Client: Which surface does this nanobody cover on its target, a winged helix DNA-binding protein from Nitrososphaerota?

Target: MEDYLEVVYELVRRKGYATTVDISDYLNVSSPSVTSMMKKLDEKGFLRYEKYRGMSLTDEGIEVAKAMHKRHGILADFFRMIGVQNDIANEDAEGIEHHLHPETLKKLEEFVNSHKLAEKT

Starting nanobody: QVQLQESGGGLVQAGGSLRLSCAVSGITASDEMMYWYRQAPGKQRELVAIIFIDGSTRYADSAKGRFTISRDNTKNTVYLQMDNLKPEDTAVYYCNAEHDYDQYWGQGTQVTVSS

Modelled complex:
């Protein structure tokens, strides 16, 4: 679901293309599972299959992927603010980013942003 | 029914060349994203080369300058020309097609490069 869109976004941004094998390896899921999910996301309007580069995100898919990337960044920033080493902060952010209720994420974002503004003064 | 059949593998001395073939049936190879992957014993399968539907190509860093992917649309066949082979190129090589998210794999062909 959102994990798949984020992976496609990152692969295309980094390499210019994404393959089902890349996604299977990245997420450690079987290729049939990736195929099933990609078709479902295409049906929902988040992916399309383009002739010259294969799968790509729609505008709607890009917005979901960006929201997930922003979520990761907020969590990693919060962990760094409380003193967690950068590598550990990123790993922990990736591990919990899908398990937060929207209210919790909103409060964390507000805290992180207010802390960054205070640092500029 | 979609089938991919690799051939052309074998034993070759370091510095030598091989050409792998992937005979494609049940689909038109020029309408698909076509790939070569390889898997050495105890390692994960890795991408070697891509030929896009428009005919443009990309290569893994380990293959650049030595390997060339191509296709012959009249034979519905995809090739991997491998030059200046090294012992680390030893692996099973797989042809792969992706059509509308569906994947099709060949059985693989063994390439062994002796020093």
């Amino acid at each position: 679901m959102e994990d798949y869109l984020e992976v496609v976004y990152e692969l295309v941004r980094r390499k210019g293309y994404a393959t089902t094998v890349d996604i299977s390896d990245y997420l450690n899921v079987s290729s049939p599972s990736v195929t099933s999910m990609m078709k479902k996301l295409d049906e929902k309007g988040f992916l399309r299959y383009e002739k010259y580069r294969g799968m790509s995100l729609t505008d709607e898919g890009i917005e979901v992927a960006k929201a997930m990337h922003k979520r990761h960044g907020i969590l990693a920033d919060f962990f760094r603010m409380i003193g967690v080493q950068n590598d550990i902060a990123n790993e922990d952010a990736e591990g919990i980013e899908h398990h937060l209720h929207p209210e919790t994420l909103k409060k964390l974002e507000e805290f992180v942003n207010s802390h960054k503004l205070a640092e500029k003064t | 029914q979609v089938q991919l059949q690799e051939s052309g593998g074998g034993l070759v001395q370091a510095g030598g060349s091989l050409r792998l073939s992937c005979a494609v049936s049940g689909i038109t190879a020029s309408d698909e994203m076509m790939y070569w992957y390889r898997q050495a014993p105890g390692k994960q399968r890795e991408l070697v080369a891509i030929i896009f539907i428009d005919g443009s190509t990309r290569y893994a860093d380990s293959a650049k300058g030595r390997f060339t992917i191509s296709r012959d649309n009249t034979k519905n066949t995809v090739y991997l020309q491998m030059d200046n082979l090294k012992p680390e190129d030893t692996a099973v090589y797989y042809c792969n097609a992706e059509h509308d998210y569906d994947q099709y794999w060949g059985q693989g062909t063994q390439v062994t490069v002796s020093s």

Consultant: It covers a helical patch including target Thr20, Val21, Met38, Lys39 and Asp42, plus strands and loops carrying Tyr17, Tyr49, Tyr52 and Arg53. Every structure and outcome here comes from computation, not from measurement. Numbering runs sequentially along each chain, without an antibody scheme, and each candidate is compared with the parent, the best design so far.

Client: Tell me whether mutating binder Tyr35 to Phe affects binding.

Consultant: It doesn't appear to in the predictions, so the parent stays. Either ring at this CDR1 position rests against target Thr19, suggesting that the hydroxyl adds little.

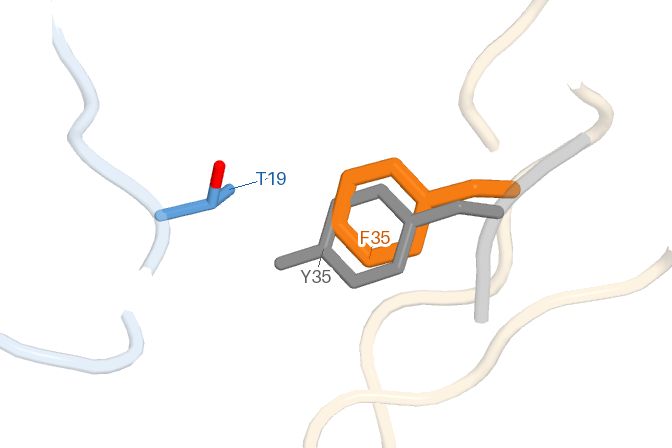
Binder Tyr35 to Phe beside target Thr19, with the old side chain gray, the new one orange and the target's residues blue. The close-ups each come from a single predicted structure, whose polar contacts are dashed; the text counts only contacts that most of the models share.

Client: Does combining Asp54 to Tyr, Arg58 to Lys, Tyr101 to Ala and Asp102 to Gly make the binder stick better?

Consultant: No, predicted binding is far worse, with no reliable pose. In the parent's CDR3, Tyr101 lies against target Met38, Lys39, Asp42, Tyr49 and Met55, while Asp102 forms a salt bridge with target Lys39. Stripping those side chains plausibly hurts, but the CDR2 mutations at 54 and 58 may contribute.

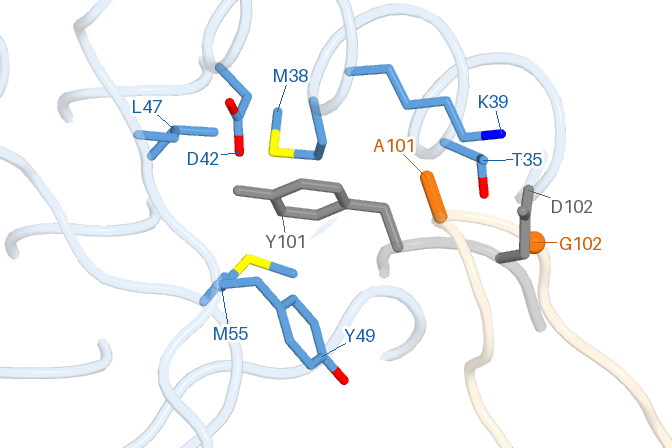
Binder Tyr101 to Ala and Asp102 to Gly, overlaid on the parent's pose near target Met38, Lys39, Asp42 and Tyr49.

Client: Could Ser56 to Met, Arg58 to Thr, Asn96 to Gly and Gln103 to Leu together weaken the interaction?

Consultant: Unlikely; they are predicted to strengthen it, and this candidate becomes the parent. In CDR2, Met56 gains contact with target Arg53, which also forms a salt bridge with binder Asp54. Thr58 still touches target Tyr17 but lacks arginine's hydrogen bond to the target's Lys15 backbone. In CDR3, Leu103 reaches target Val21 as well as Thr20, while position 96 has no stable contact either way. Added nonpolar packing may help, though no single mutation can take the credit.

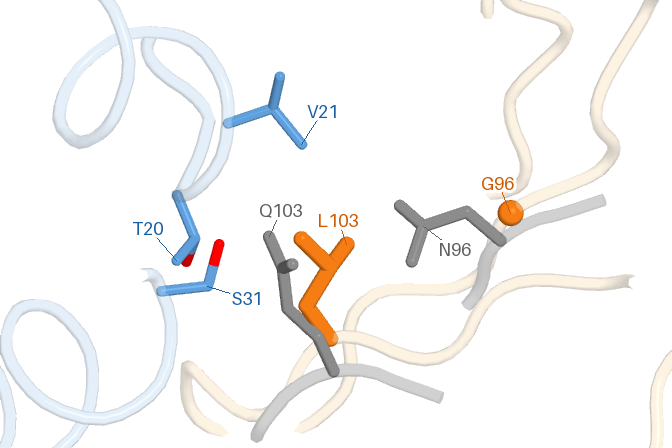
Binder Gln103 to Leu and Asn96 to Gly, with target Thr20, Val21 and Ser31.

Client: Would Phe52 to Tyr make the binder better?

Consultant: Probably not; modelled binding looks worse. This CDR2 ring keeps target Tyr17 but loses Arg53, as does binder Met56. The added hydroxyl may disturb the packing around that arginine.

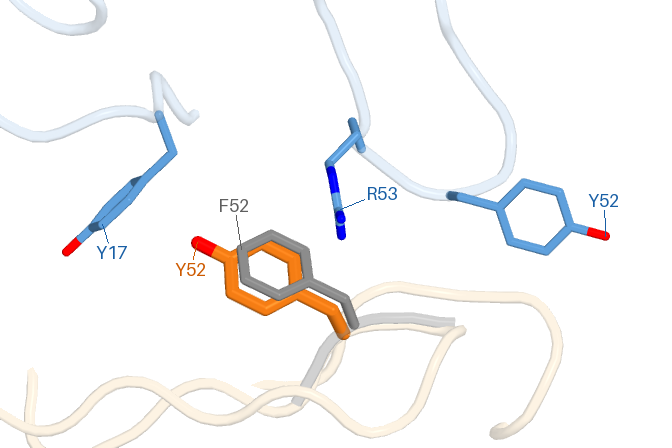
Binder Phe52 to Tyr, with target Tyr17, Tyr52 and Arg53.

Client: Tell me whether binder Tyr101 to Phe affects binding.

Consultant: It seems to: predicted binding weakens. The ring keeps its packing, but hydrogen bonds to target Asp42, Thr20 and the backbone of Arg48 and Tyr49 disappear. The hydroxyl probably helps secure the ring among polar partners.

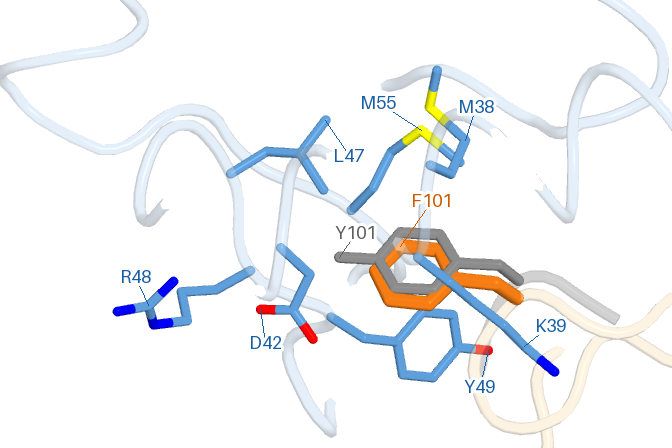
Binder Tyr101 to Phe, with target Met38, Asp42, Arg48 and Tyr49.

Client: Does Ile53 to Val make the binder stick better?

Consultant: Yes, computed binding improves, and Val53 is carried forward. Isoleucine here in CDR2 touches target Tyr52; valine also touches Lys51 and makes a backbone-to-backbone hydrogen bond with Tyr52. A smaller side chain may let the loops fit together more easily.

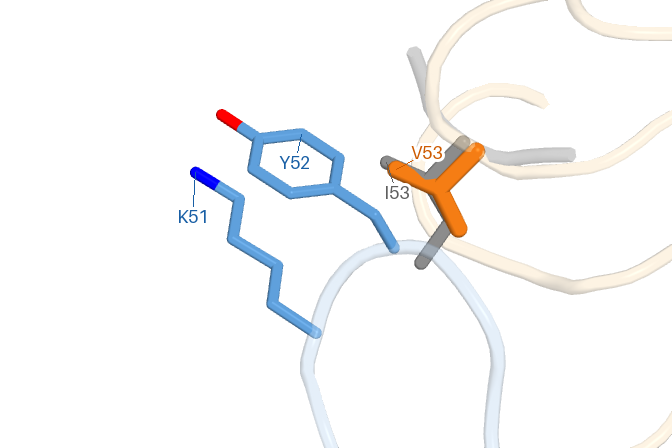
Binder Ile53 to Val, with target Lys51 and Tyr52.

Client: Could Val53 to Ile, Thr58 to Arg, Glu98 to Asp and Leu103 to Asp weaken the binder's hold?

Consultant: Yes, it is predicted to weaken greatly, leaving no trustworthy pose. The parent's Glu98, in CDR3, hydrogen-bonds to target Thr20 and Tyr49, and its Leu103 covers target Val21. Shortening one and charging the other could both hurt, but their effects cannot be separated from the two reversions.

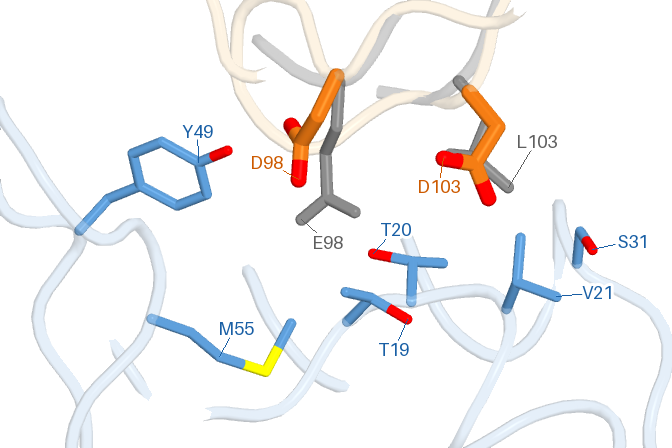
Binder Glu98 to Asp and Leu103 to Asp, overlaid on the parent's pose near target Thr20, Val21 and Tyr49.

Client: Would Val53 to Ile, Gly96 to Asn, Tyr101 to Phe and Leu103 to Ala make the binder better?

Consultant: Probably not; the prediction is far worse, and the binder cannot be placed with confidence. Ile53 and Phe101 each fare worse in single comparisons, and alanine offers less surface to target Thr20 and Val21. Each mutation's share is unknown.

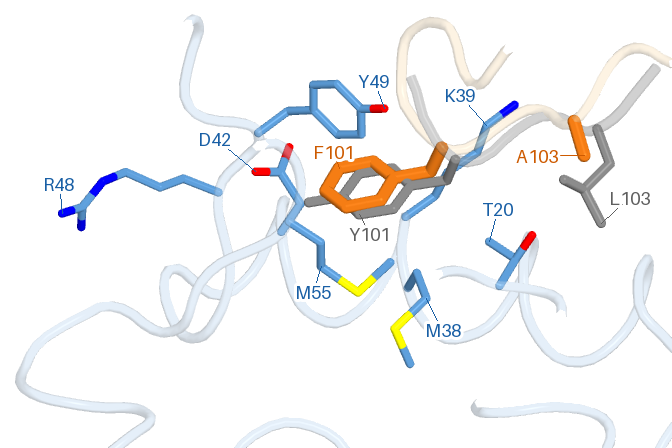
Binder Tyr101 to Phe and Leu103 to Ala, with target Thr20, Met38, Asp42 and Tyr49.

Client: Tell me whether binder Val53 to Ile, Met56 to Ser, Gly96 to Asn and Tyr101 to Phe affect binding.

Consultant: They seem to: predicted binding falls sharply, and the pose is uncertain. Serine lacks methionine's reach toward target Arg53, and phenylalanine has no hydroxyl to offer target Asp42. Weakening both regions together may explain the drop, though nothing is isolated.

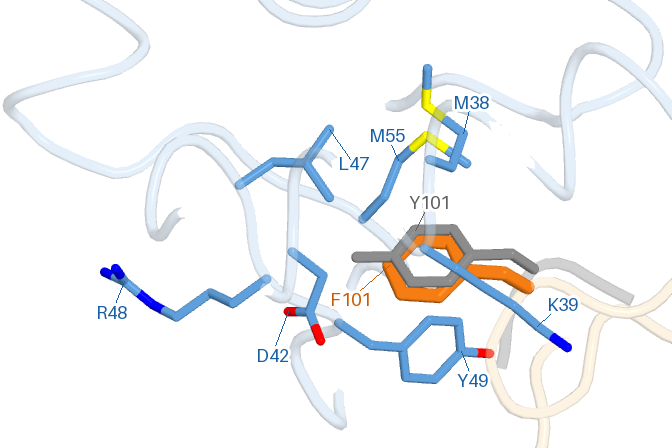
Binder Tyr101 to Phe, with target Lys39, Asp42, Tyr49 and Met55.

Client: Does Asp54 to Ser help the binder stick?

Consultant: No, modelled binding is much worse, and no dependable pose emerges. Asp54 touches target Tyr52 and pairs with the positive charge of Arg53. Neutral serine cannot form that salt bridge, which suggests the charge matters.

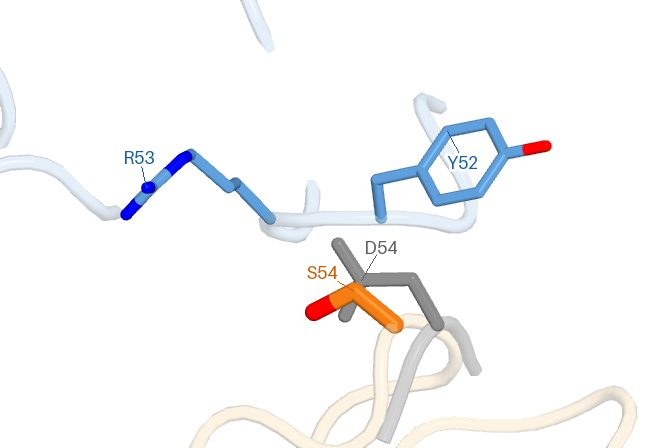
Binder Asp54 to Ser, with target Tyr52 and Arg53.

Client: Could binder Glu98 to Leu weaken the interaction?

Consultant: Yes, a large loss is predicted, with the binder's placement unresolved. Glu98 hydrogen-bonds to target Tyr49 and to both the side chain and backbone of Thr20. Leucine's side chain cannot do this, probably leaving polar groups without partners.

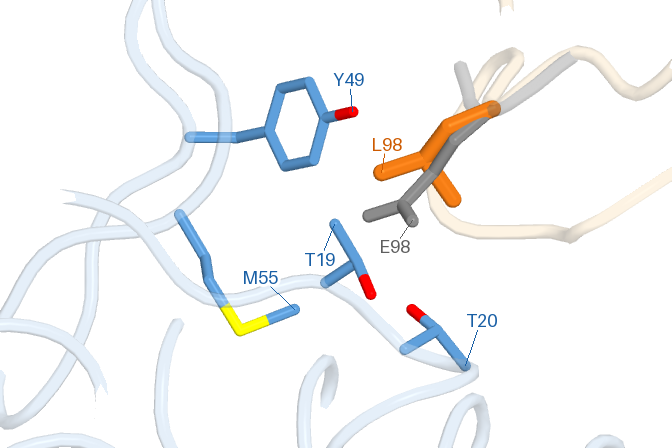
Binder Glu98 to Leu, overlaid on the parent's pose near target Thr19, Thr20 and Tyr49.

Client: Would Phe52 to Met make the binder better?

Consultant: Probably not; it looks far worse in the predictions. Methionine keeps target Tyr17 but loses Arg53. Binder Met56 also leaves that arginine, and binder Glu98 loses a hydrogen bond to target Tyr49. Taken with the tyrosine result, this suggests a preference for a rigid, wholly nonpolar ring.

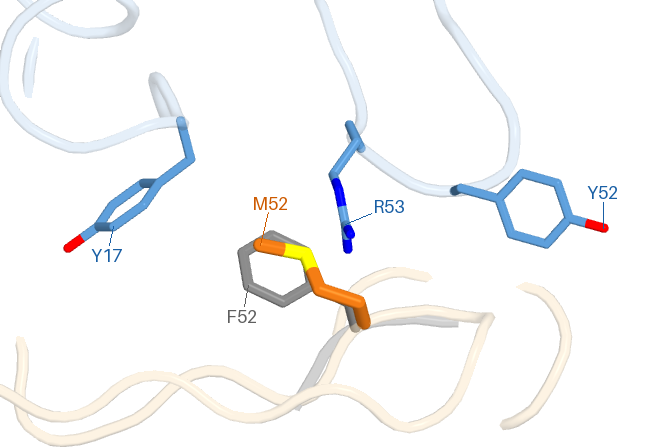
Binder Phe52 to Met, with target Tyr17, Tyr52 and Arg53.

Client: Tell me whether binder Val53 to Ala changes binding.

Consultant: It doesn't appear to; predicted binding is similar, so valine stays. Alanine still touches target Tyr52, without the backbone hydrogen bond or the Lys51 contact. Valine's advantage over isoleucine may therefore owe more to reduced bulk than to those contacts.

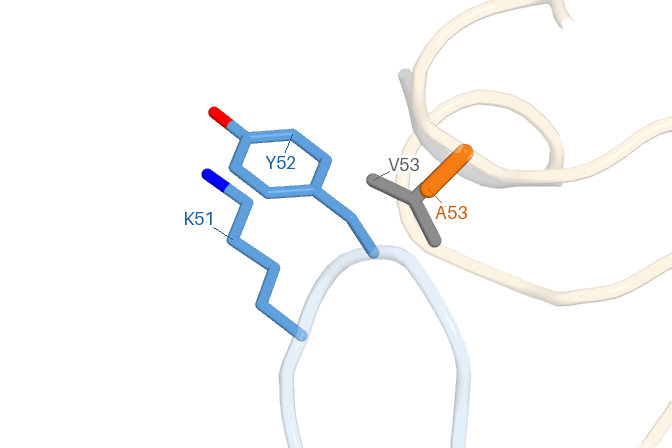
Binder Val53 to Ala, with target Lys51 and Tyr52.

Client: Does Asp54 to Pro make the binder stick better?

Consultant: No, computed binding is worse. Proline keeps target Tyr52 but gives up the Arg53 salt bridge. Binder Met56 loses that arginine too, and Glu98 loses a hydrogen bond to target Tyr49. New framework contacts with target Thr19 and Tyr17 apparently don't compensate. As with serine, the missing charge is a likely cause.

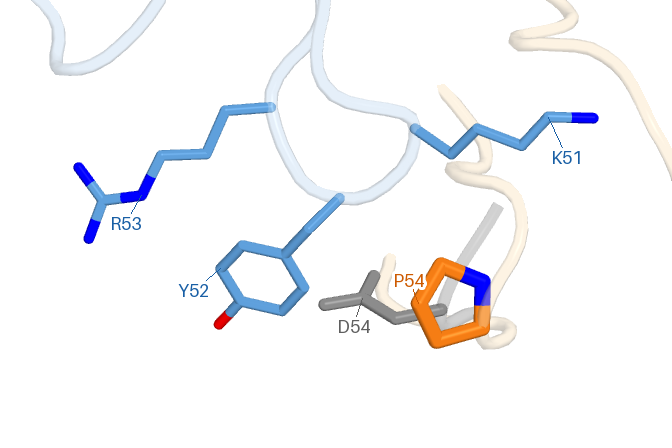
Binder Asp54 to Pro, with target Lys51, Tyr52 and Arg53.

Client: Could binder Tyr35 to His weaken the interaction?

Consultant: Unlikely; it is expected to strengthen it, and His35 joins the parent. In this background, neither residue makes a stable target contact. Binder Glu98 gains packing against target Thr19, so the effect may be indirect, but the contacts don't really explain it.

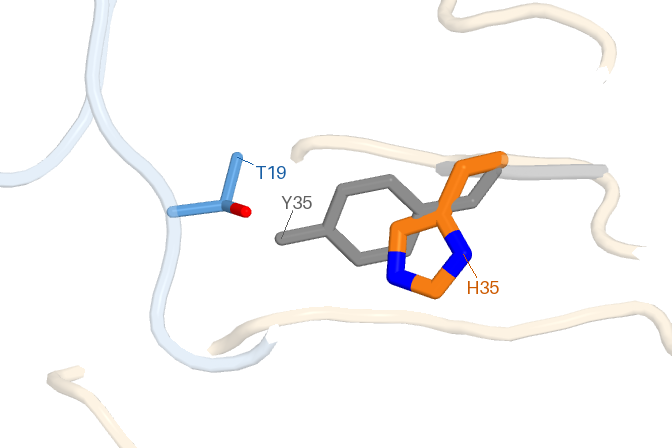
Binder Tyr35 to His, with target Thr19.

Client: Would Glu98 to Asp alone make the binder better?

Consultant: Probably not; predicted binding is far worse. Aspartate retains the hydrogen bonds to target Thr20 and Tyr49 but loses packing against them and Thr19, while binder Asp54 loses its contact with target Tyr52. Glutamate's length seems to matter as well as its polarity.

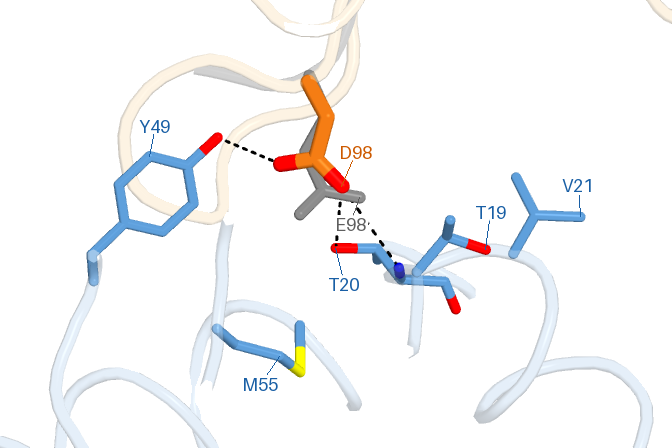
Binder Glu98 to Asp, with target Thr19, Thr20 and Tyr49.

Client: Tell me whether binder Asp100 to Val affects binding.

Consultant: It doesn't appear to in the predictions, so Asp100 stays. This CDR3 aspartate only grazes target Lys39 and Tyr49, whereas valine settles against Tyr49. However, binder Glu98 loses its contact with target Thr19, and both it and binder Tyr101 lose a hydrogen bond. The gain and losses may cancel.

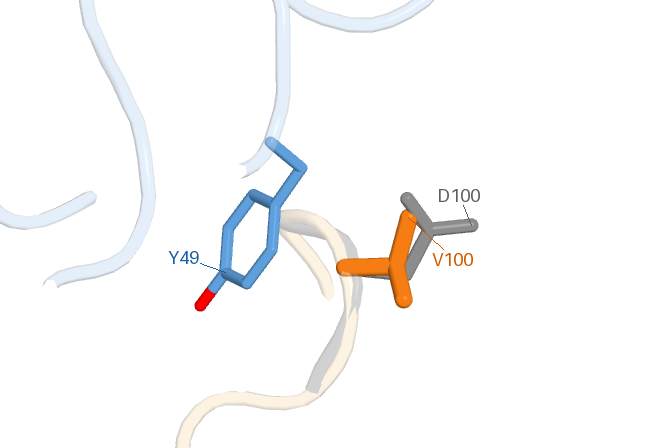
Binder Asp100 to Val, with target Tyr49.

Client: Which design comes out best overall?

Consultant: The one carrying Tyr35 to His, Ile53 to Val, Ser56 to Met, Arg58 to Thr, Asn96 to Gly and Gln103 to Leu. Its predicted binding is far better than the starting design's, with moderate confidence in the modelled interface.

Final nanobody: QVQLQESGGGLVQAGGSLRLSCAVSGITASDEMMHWYRQAPGKQRELVAIIFVDGMTTYADSAKGRFTISRDNTKNTVYLQMDNLKPEDTAVYYCGAEHDYDLYWGQGTQVTVSS

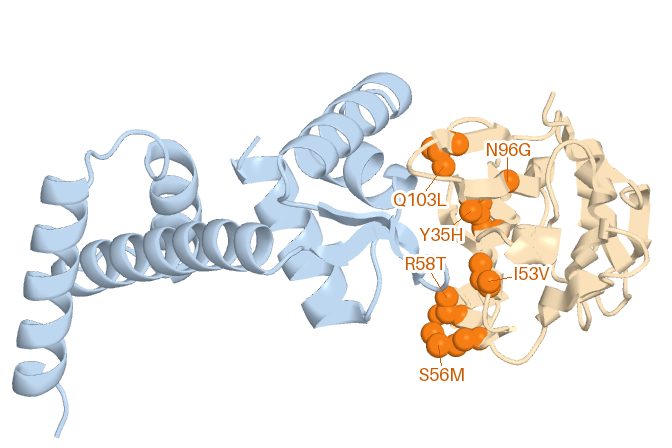
The whole final complex, with the target pale blue, the binder pale orange and side chains that differ from the start as orange spheres.

Client: What does this target want from a binder?

Consultant: The predictions favor two anchors in CDR3: a glutamate at 98, long enough to pack against and hydrogen-bond with target Thr20 and Tyr49, and a tyrosine at 101, with its ring against target Met38 and Tyr49 and its hydroxyl available to Asp42. In CDR2, they favor phenylalanine at 52 against target Tyr17 and Arg53, a small residue such as valine or alanine at 53, and aspartate at 54 to pair with that arginine.

Histidine is favored at binder position 35, for unclear reasons. Binder Met56 and Leu103 add nonpolar packing, but are supported only as a group with Thr58 and Gly96. The predictions argue against shortening binder Glu98 or making it nonpolar, removing the hydroxyl at 101, neutralizing 54, or putting tyrosine or methionine at 52.